# Fitting a minibinder to a heme-degrading domain-containing protein

A binder at this site must cover a broad, largely nonpolar surface, satisfy the backbone of an exposed strand and accommodate charged residues at the rim. The target was a heme-degrading domain-containing protein from Burkholderia cenocepacia, and the binder had 64 residues. All structures and binding changes were computed, not measured.

Target sequence: AVNLGSRRGLPIAVSIVGEQAPLFYCALDGSDAHDSDAIRRRQNTVLRFGQSSLAVGARFRRAGWSLRSQGLSDDDYTLDGGGVPLRIAGAGIVGAMTIAGLGSEADHALVVECLRWHVGANALAMSA

Starting binder: MTLEDFKNSKDPILKFFYKLIKKSGSSIKEVYVANIKPLYKFLEDLRNSKLSEKEKKFIFGEDV

Co-folded model of the target and the binder:
Amino acid sequence: AVNLGSRRGLPIAVSIVGEQAPLFYCALDGSDAHDSDAIRRRQNTVLRFGQSSLAVGARFRRAGWSLRSQGLSDDDYTLDGGGVPLRIAGAGIVGAMTIAGLGSEADHALVVECLRWHVGANALAMSA
Amino acid sequence: MTLEDFKNSKDPILKFFYKLIKKSGSSIKEVYVANIKPLYKFLEDLRNSKLSEKEKKFIFGEDV
Repeated sequence: AVNLGSRRGLPIAVSIVGEQAPLFYCALDGSDAHDSDAIRRRQNTVLRFGQSSLAVGARFRRAGWSLRSQGLSDDDYTLDGGGVPLRIAGAGIVGAMTIAGLGSEADHALVVECLRWHVGANALAMSA
Repeated sequence: MTLEDFKNSKDPILKFFYKLIKKSGSSIKEVYVANIKPLYKFLEDLRNSKLSEKEKKFIFGEDV
């Protein structure tokens, strides 16, 4: 067998949803039903609270709250990172972008990197 | 939607995923796009949005 450098994957799934409908979903090899369920739960948390799922989790931990203590089901929500609200100036939150597959903090960091790339690409286009 | 579609897209988010997929050596298992025009319109609106620094922190979760 070859070392990992010649054979690897990034076992993630990515979702973009708008206010009323899913818009985009992509799963890479290595991801599975756990990842798609994590996406659903992270997305629900983002849309319910209007914050990234990582930030909601930190807020809950600071308050000493569990999902149950706030009347929310673990079946439908999560305190793990990886979901981020999408905003359009003047319109507020219009959707969410979510990644699952690498773990709470890594999934969050990847979504944020993608969104910073998106914002940076607009700024770079102006400077170039 | 295929890897070539990610490669040829003008949208920075889709280009980001193309680069990520290529560098990781990953294969796409599944892609779902119910209607490509609404997706592209949504991404265009997002790209053209001018966000304040407070809004950027909120989106990125920095206001924990």

Each variant was built on and compared with the template, the best design up to that point. Mutations always refer to the binder.

## Helices 3 and 4

F42A shortened a helix 3 residue that packed against target I16, L23, L86 and V94. The predicted result was a large loss of affinity. No reliable binding arrangement emerged, probably because alanine left empty the hydrophobic space that the ring had filled.

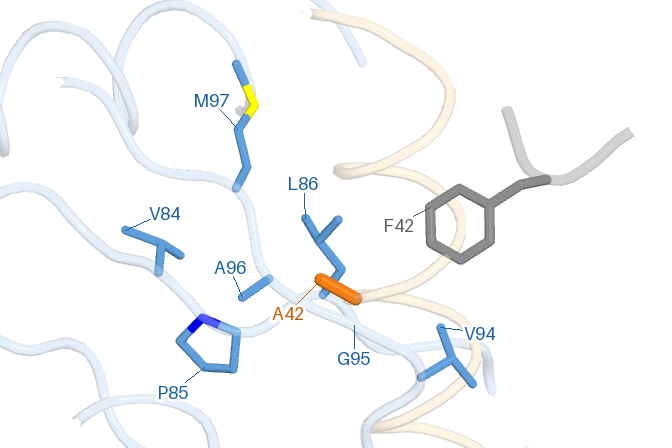
F42A overlaid on the template's pose near target L86 and V94, with the old side chain gray, the new one orange and target residues blue. Here and below, any dashes link polar atoms that lie close in one sampled model; the text follows the consensus of the predictions, so the two can differ.

F60L replaced a helix 4 ring that lay against target V112, L115 and R116, with a backbone hydrogen bond to H108. The modelled binder held on more tightly and became the template. Leucine touched target V119, while binder I13 gained contact with target I16, M97 and L115. The smaller side chain may have let the binder settle differently.

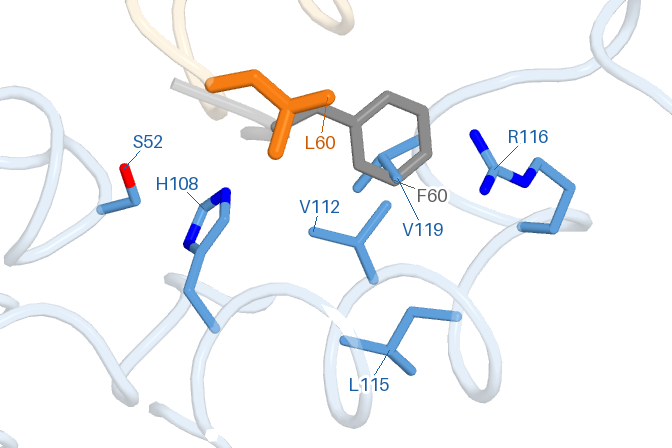
F60L among target V112, L115, R116 and V119.

I59M altered the neighboring residue, which packed on target P85, R87 and V119 and hydrogen-bonded to S52 through the backbone. This variant was expected to bind as tightly as the template, which was retained. Methionine kept all but the V119 contact, suggesting that an unbranched nonpolar chain could serve here.

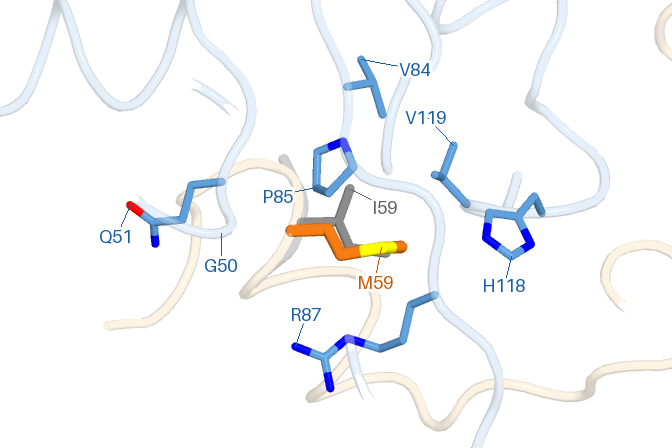
I59M near target P85, R87 and V119.

## The strand region and helix 4

S27Y enlarged a loop residue that touched target D29 and shared a backbone hydrogen bond with it. The variant was predicted to be an equally good binder and was not adopted. The packing disappeared but the bond survived, so the backbone probably mattered more than the side chain.

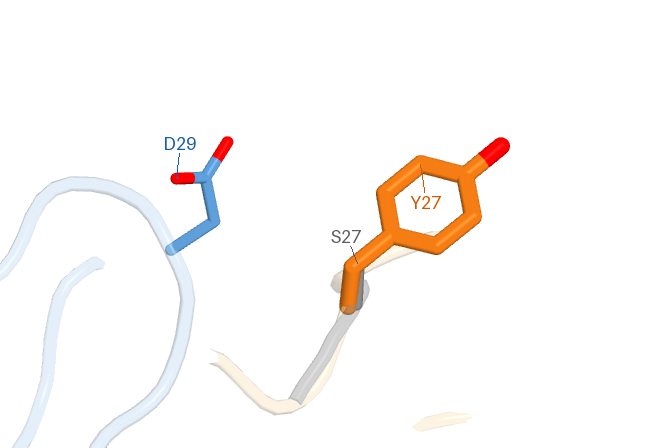
S27Y beside target D29.

F58I changed a helix 4 residue that rested on target Q51 and bonded to it through the backbone. The prediction showed no real difference in affinity, and the template stood. Isoleucine only grazed target G50, Q51, S52 and R87, implying that the ring had contributed little.

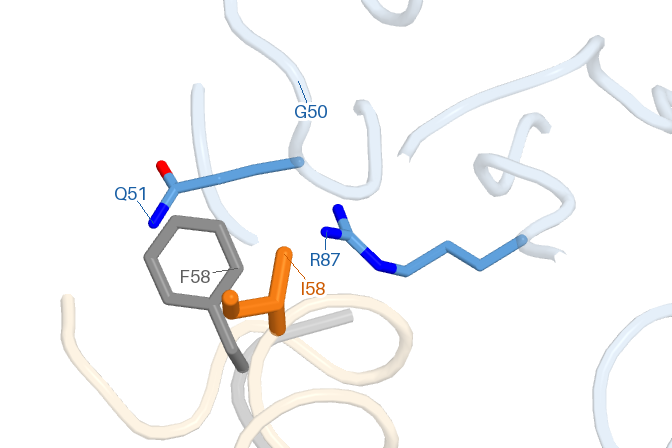
F58I near target G50, Q51 and R87.

V31Y placed an aromatic residue in the binder's strand, where valine packed on target C26. Afterward, the binder was predicted to hold on far more loosely. It had no dependable pose, perhaps because tyrosine was too bulky for the space beside the paired strands.

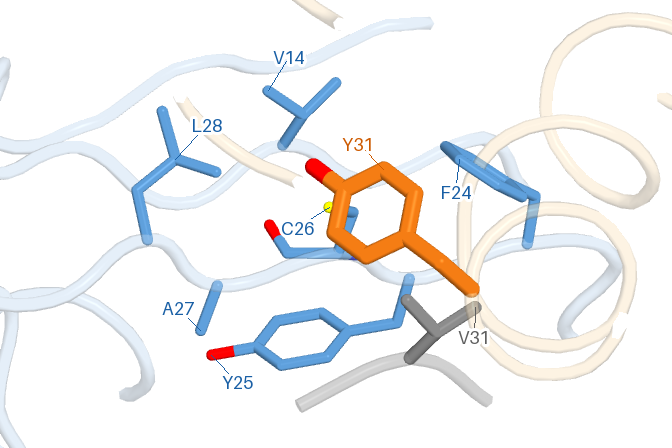
V31Y superimposed on the template's pose near target F24, C26 and L28.

I59D introduced a charge where isoleucine contacted target P85, R87 and V119. Much weaker binding was expected of this variant. The model found no convincing placement. Despite the nearby arginine, a short carboxylate probably could not replace the nonpolar packing or repay the cost of shedding water.

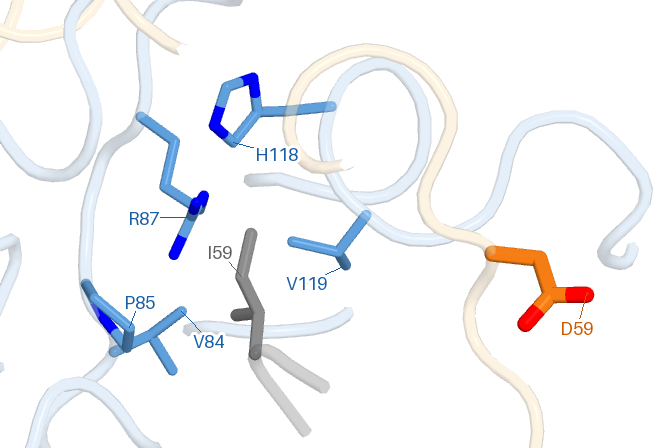
I59D laid onto the template's pose near target P85, R87 and V119.

## Helix 2

I13F enlarged a residue that contacted target I16, M97, C114, L115 and W117. The variant was predicted to be the stronger binder and became the template. The ring reached target V14 and F24 while retaining I16, M97 and C114, and binder F17 traded target M97 and I99 for F24 and C26. Phenylalanine probably filled this wide hydrophobic hollow more completely.

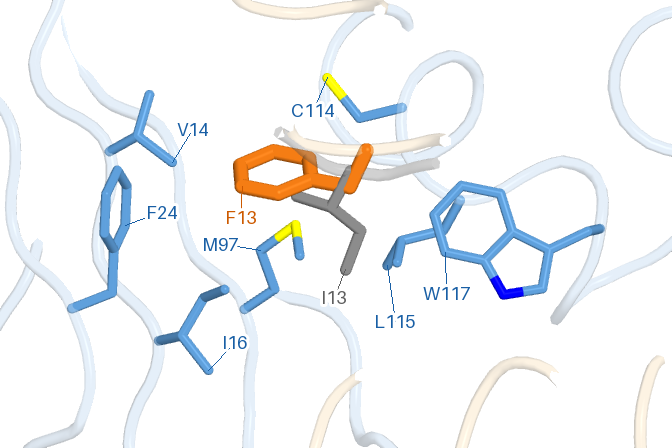
I13F among target V14, I16, F24, M97 and C114.

S24T added a methyl group to a serine that only brushed target G9 and L10. The computed outcome was a large drop in affinity. Threonine packed on L10, but the binder shifted, and binder P12, F17 and S26 lost contact with target W117, F24 and L28, respectively. There may have been too little room for a branched side chain.

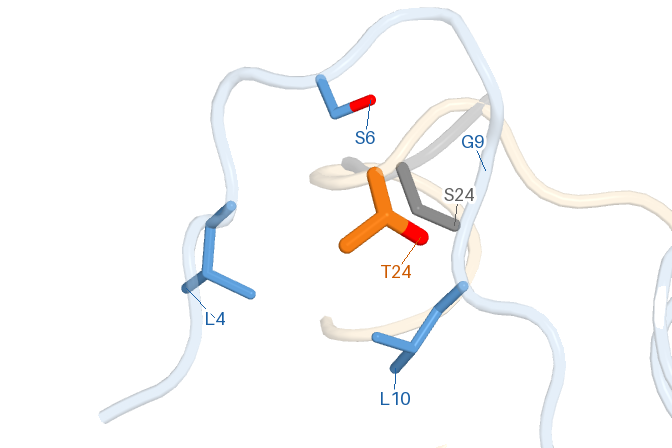
S24T beside target G9 and L10.

## The strand and its flanking helices

Y32H changed a strand residue whose backbone paired with target Y25. The modelled binder held on about as tightly as the template, which remained in place. Histidine preserved the pairing and added contact with Y25, consistent with a position that worked mainly through its backbone.

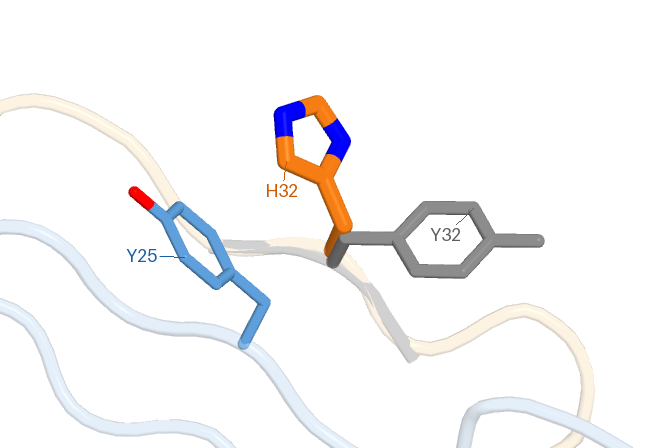
Y32H beside target Y25.

K29F+L39D+L43N combined strand and helix 3 mutations. K29 had paired with target A27, packed on A27 and L28, and bonded to the S31 backbone. L39 had covered target L23 and F24, whereas L43 had scarcely reached I16. The variant was expected to bind much more weakly. It lacked a credible pose. Aspartate on a nonpolar patch was a plausible cause, although no mutation was isolated.

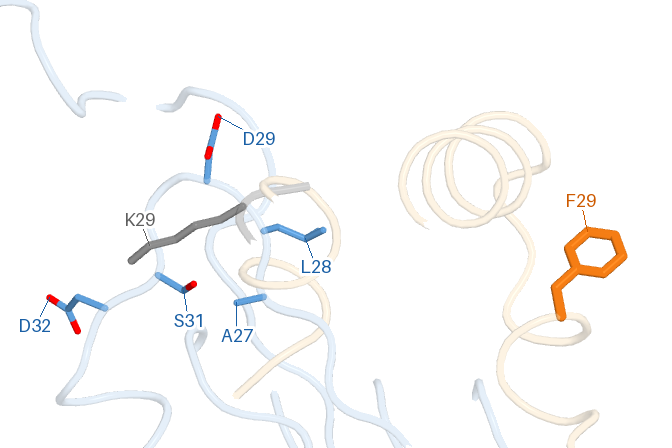
K29F overlaid on the template's pose near target A27, L28 and S31.

D45E+F58K+I59L altered helices 3 and 4. D45 had grazed target I88, F58 had rested on Q51, and I59 had packed on P85 and R87 and bonded to S52. The variant was predicted to be a far weaker binder. E45 remained peripheral, K58 made no lasting contact, L59 touched only lightly, and binder E55 lost a salt bridge to target R87. Helix 4 may have loosened, but individual effects could not be separated.

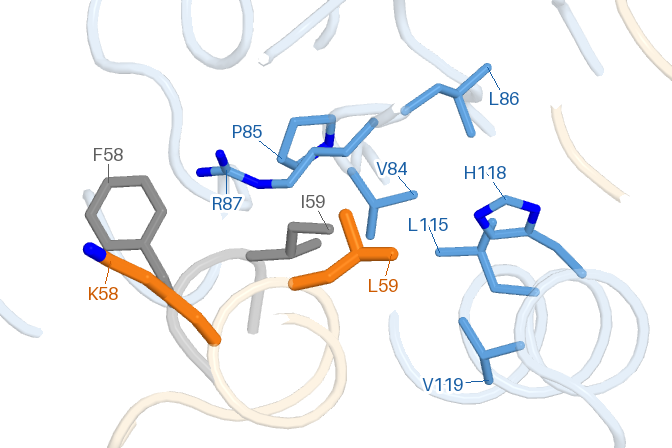
I59L and F58K near target P85, L86, R87 and V119.

L20Y+K29A+D45E changed the leucine against target L10 and L110, the lysine along A27, L28 and S31, and the aspartate near I88. The prediction was a large loss of affinity. Y20 kept the leucine's partners, and E45 packed on target I88 and bonded to the A89 backbone, but A29 retained only its backbone pairing and the binder moved. Losing the lysine's contacts or crowding by tyrosine could have contributed.

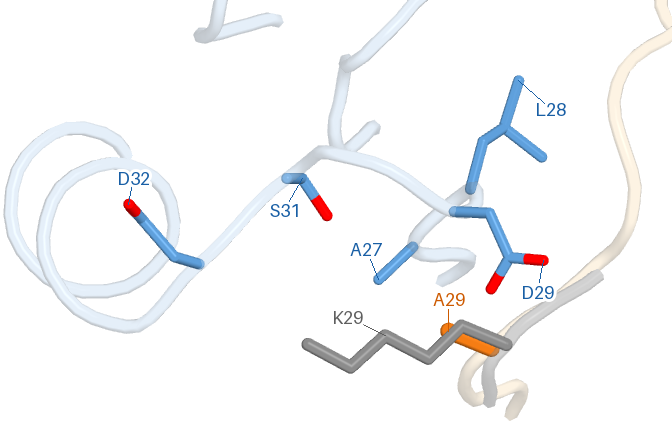
K29A near target A27, L28 and S31.

Y32H+A34P+I59M changed the residue paired with target Y25, a loop alanine that skimmed L23, and the isoleucine against P85, R87 and S52. The modelled binder held on more tightly, and all three mutations entered the template. H32 kept its pairing, P34 packed on target L23, and M59 lay against L86, R87 and V119. Proline may have stiffened the loop. Although Y32H and I59M had each appeared neutral alone, A34P was never tested separately, so the gain could be credited only to the combination.

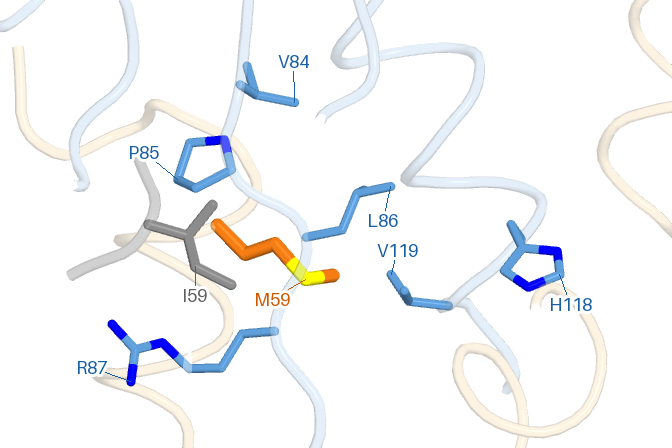
I59M near target L86, R87 and V119.

I21Q+I28Q+E53K replaced isoleucines that packed on target L28 and C26, respectively, and a glutamate with no persistent target contact. Weaker binding was expected, and the template was kept. Q21 still touched target L28, Q28 lost its packing on C26, and K53 made no steady contact. Polar amides probably suited this surface less well, though the charge reversal could also have mattered.

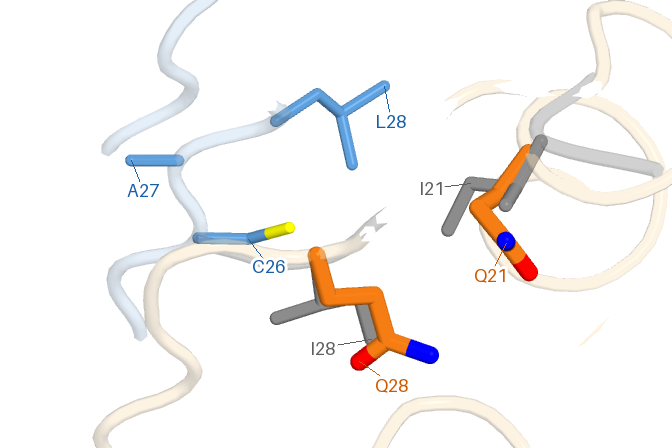
I28Q and I21Q near target C26, A27 and L28.

## Around target H118

L43H replaced a helix 3 leucine that now packed on target H118 and bonded to it through the backbone. The variant was predicted to be much the weaker binder. Histidine kept the packing but lost the bond, and binder L51, L60 and V64 lost contact with target I88, R116 and L54, respectively. A rigid, polar ring may have fitted poorly and disturbed the neighboring segments.

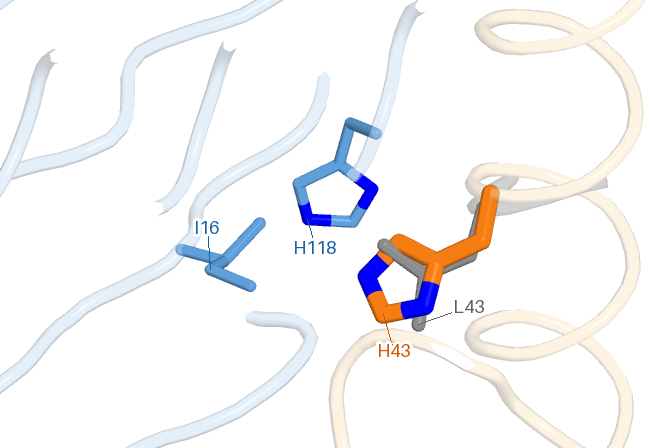
L43H near target I16 and H118.

R47K changed another residue that touched target H118 and made a backbone hydrogen bond to it. No real change in affinity was predicted, and arginine was retained. Lysine kept the packing without the bond, suggesting that either long basic side chain sufficed.

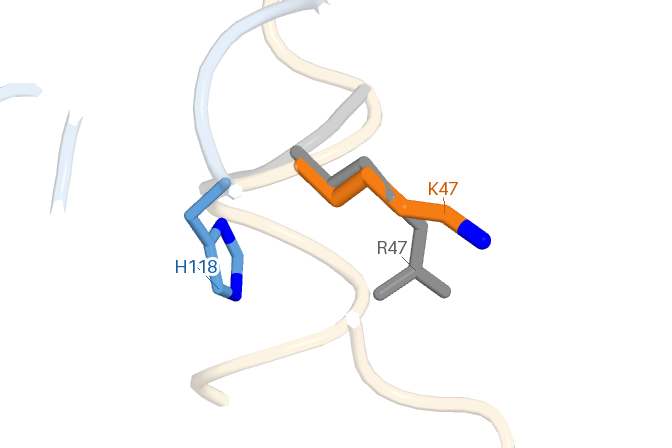
R47K beside target H118.

## What the target wants

The best design carried I13F+Y32H+A34P+I59M+F60L. It had a confidently modelled interface and was predicted to bind far better than the starting binder.

Final binder: MTLEDFKNSKDPFLKFFYKLIKKSGSSIKEVHVPNIKPLYKFLEDLRNSKLSEKEKKFMLGEDV

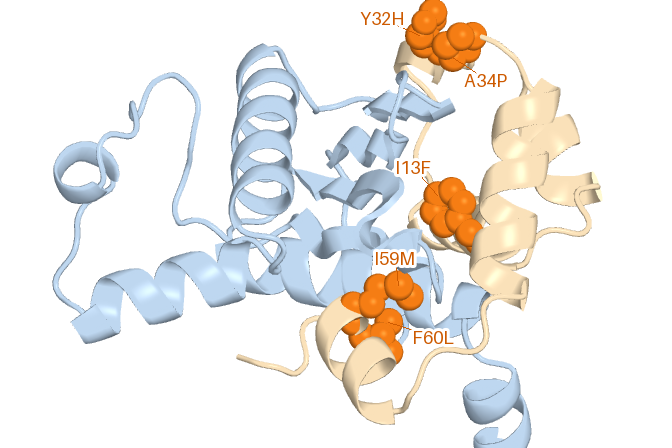
The final complex, with the target pale blue, the binder pale orange and side chains that differ from the start as orange spheres.

The predictions favored large hydrophobic side chains on the central surface, notably binder F13 against target I16, F24, M97 and C114, and binder F42 against target I16, L23, L86 and V94. Binder F17, L20, I21, I28 and L39 extended this nonpolar coverage. Helix 4 did best with leucine at 60 and isoleucine or methionine at 59, beside target R87 and V119.

Backbone bonds from binder positions 27, 29, 30 and 32 followed target Y25, A27 and D29. The better models also retained compact V31, small S24, long-chained K29 and nonpolar L43, while positions 27, 32, 47 and 58 each tolerated the single substitution tried. The predictions argued against removing the ring at 42, adding bulk at 24 or 31, and placing aspartate at 59 or histidine at 43. Less directly, they also disfavored polar replacements for the binder's other hydrophobic contact residues.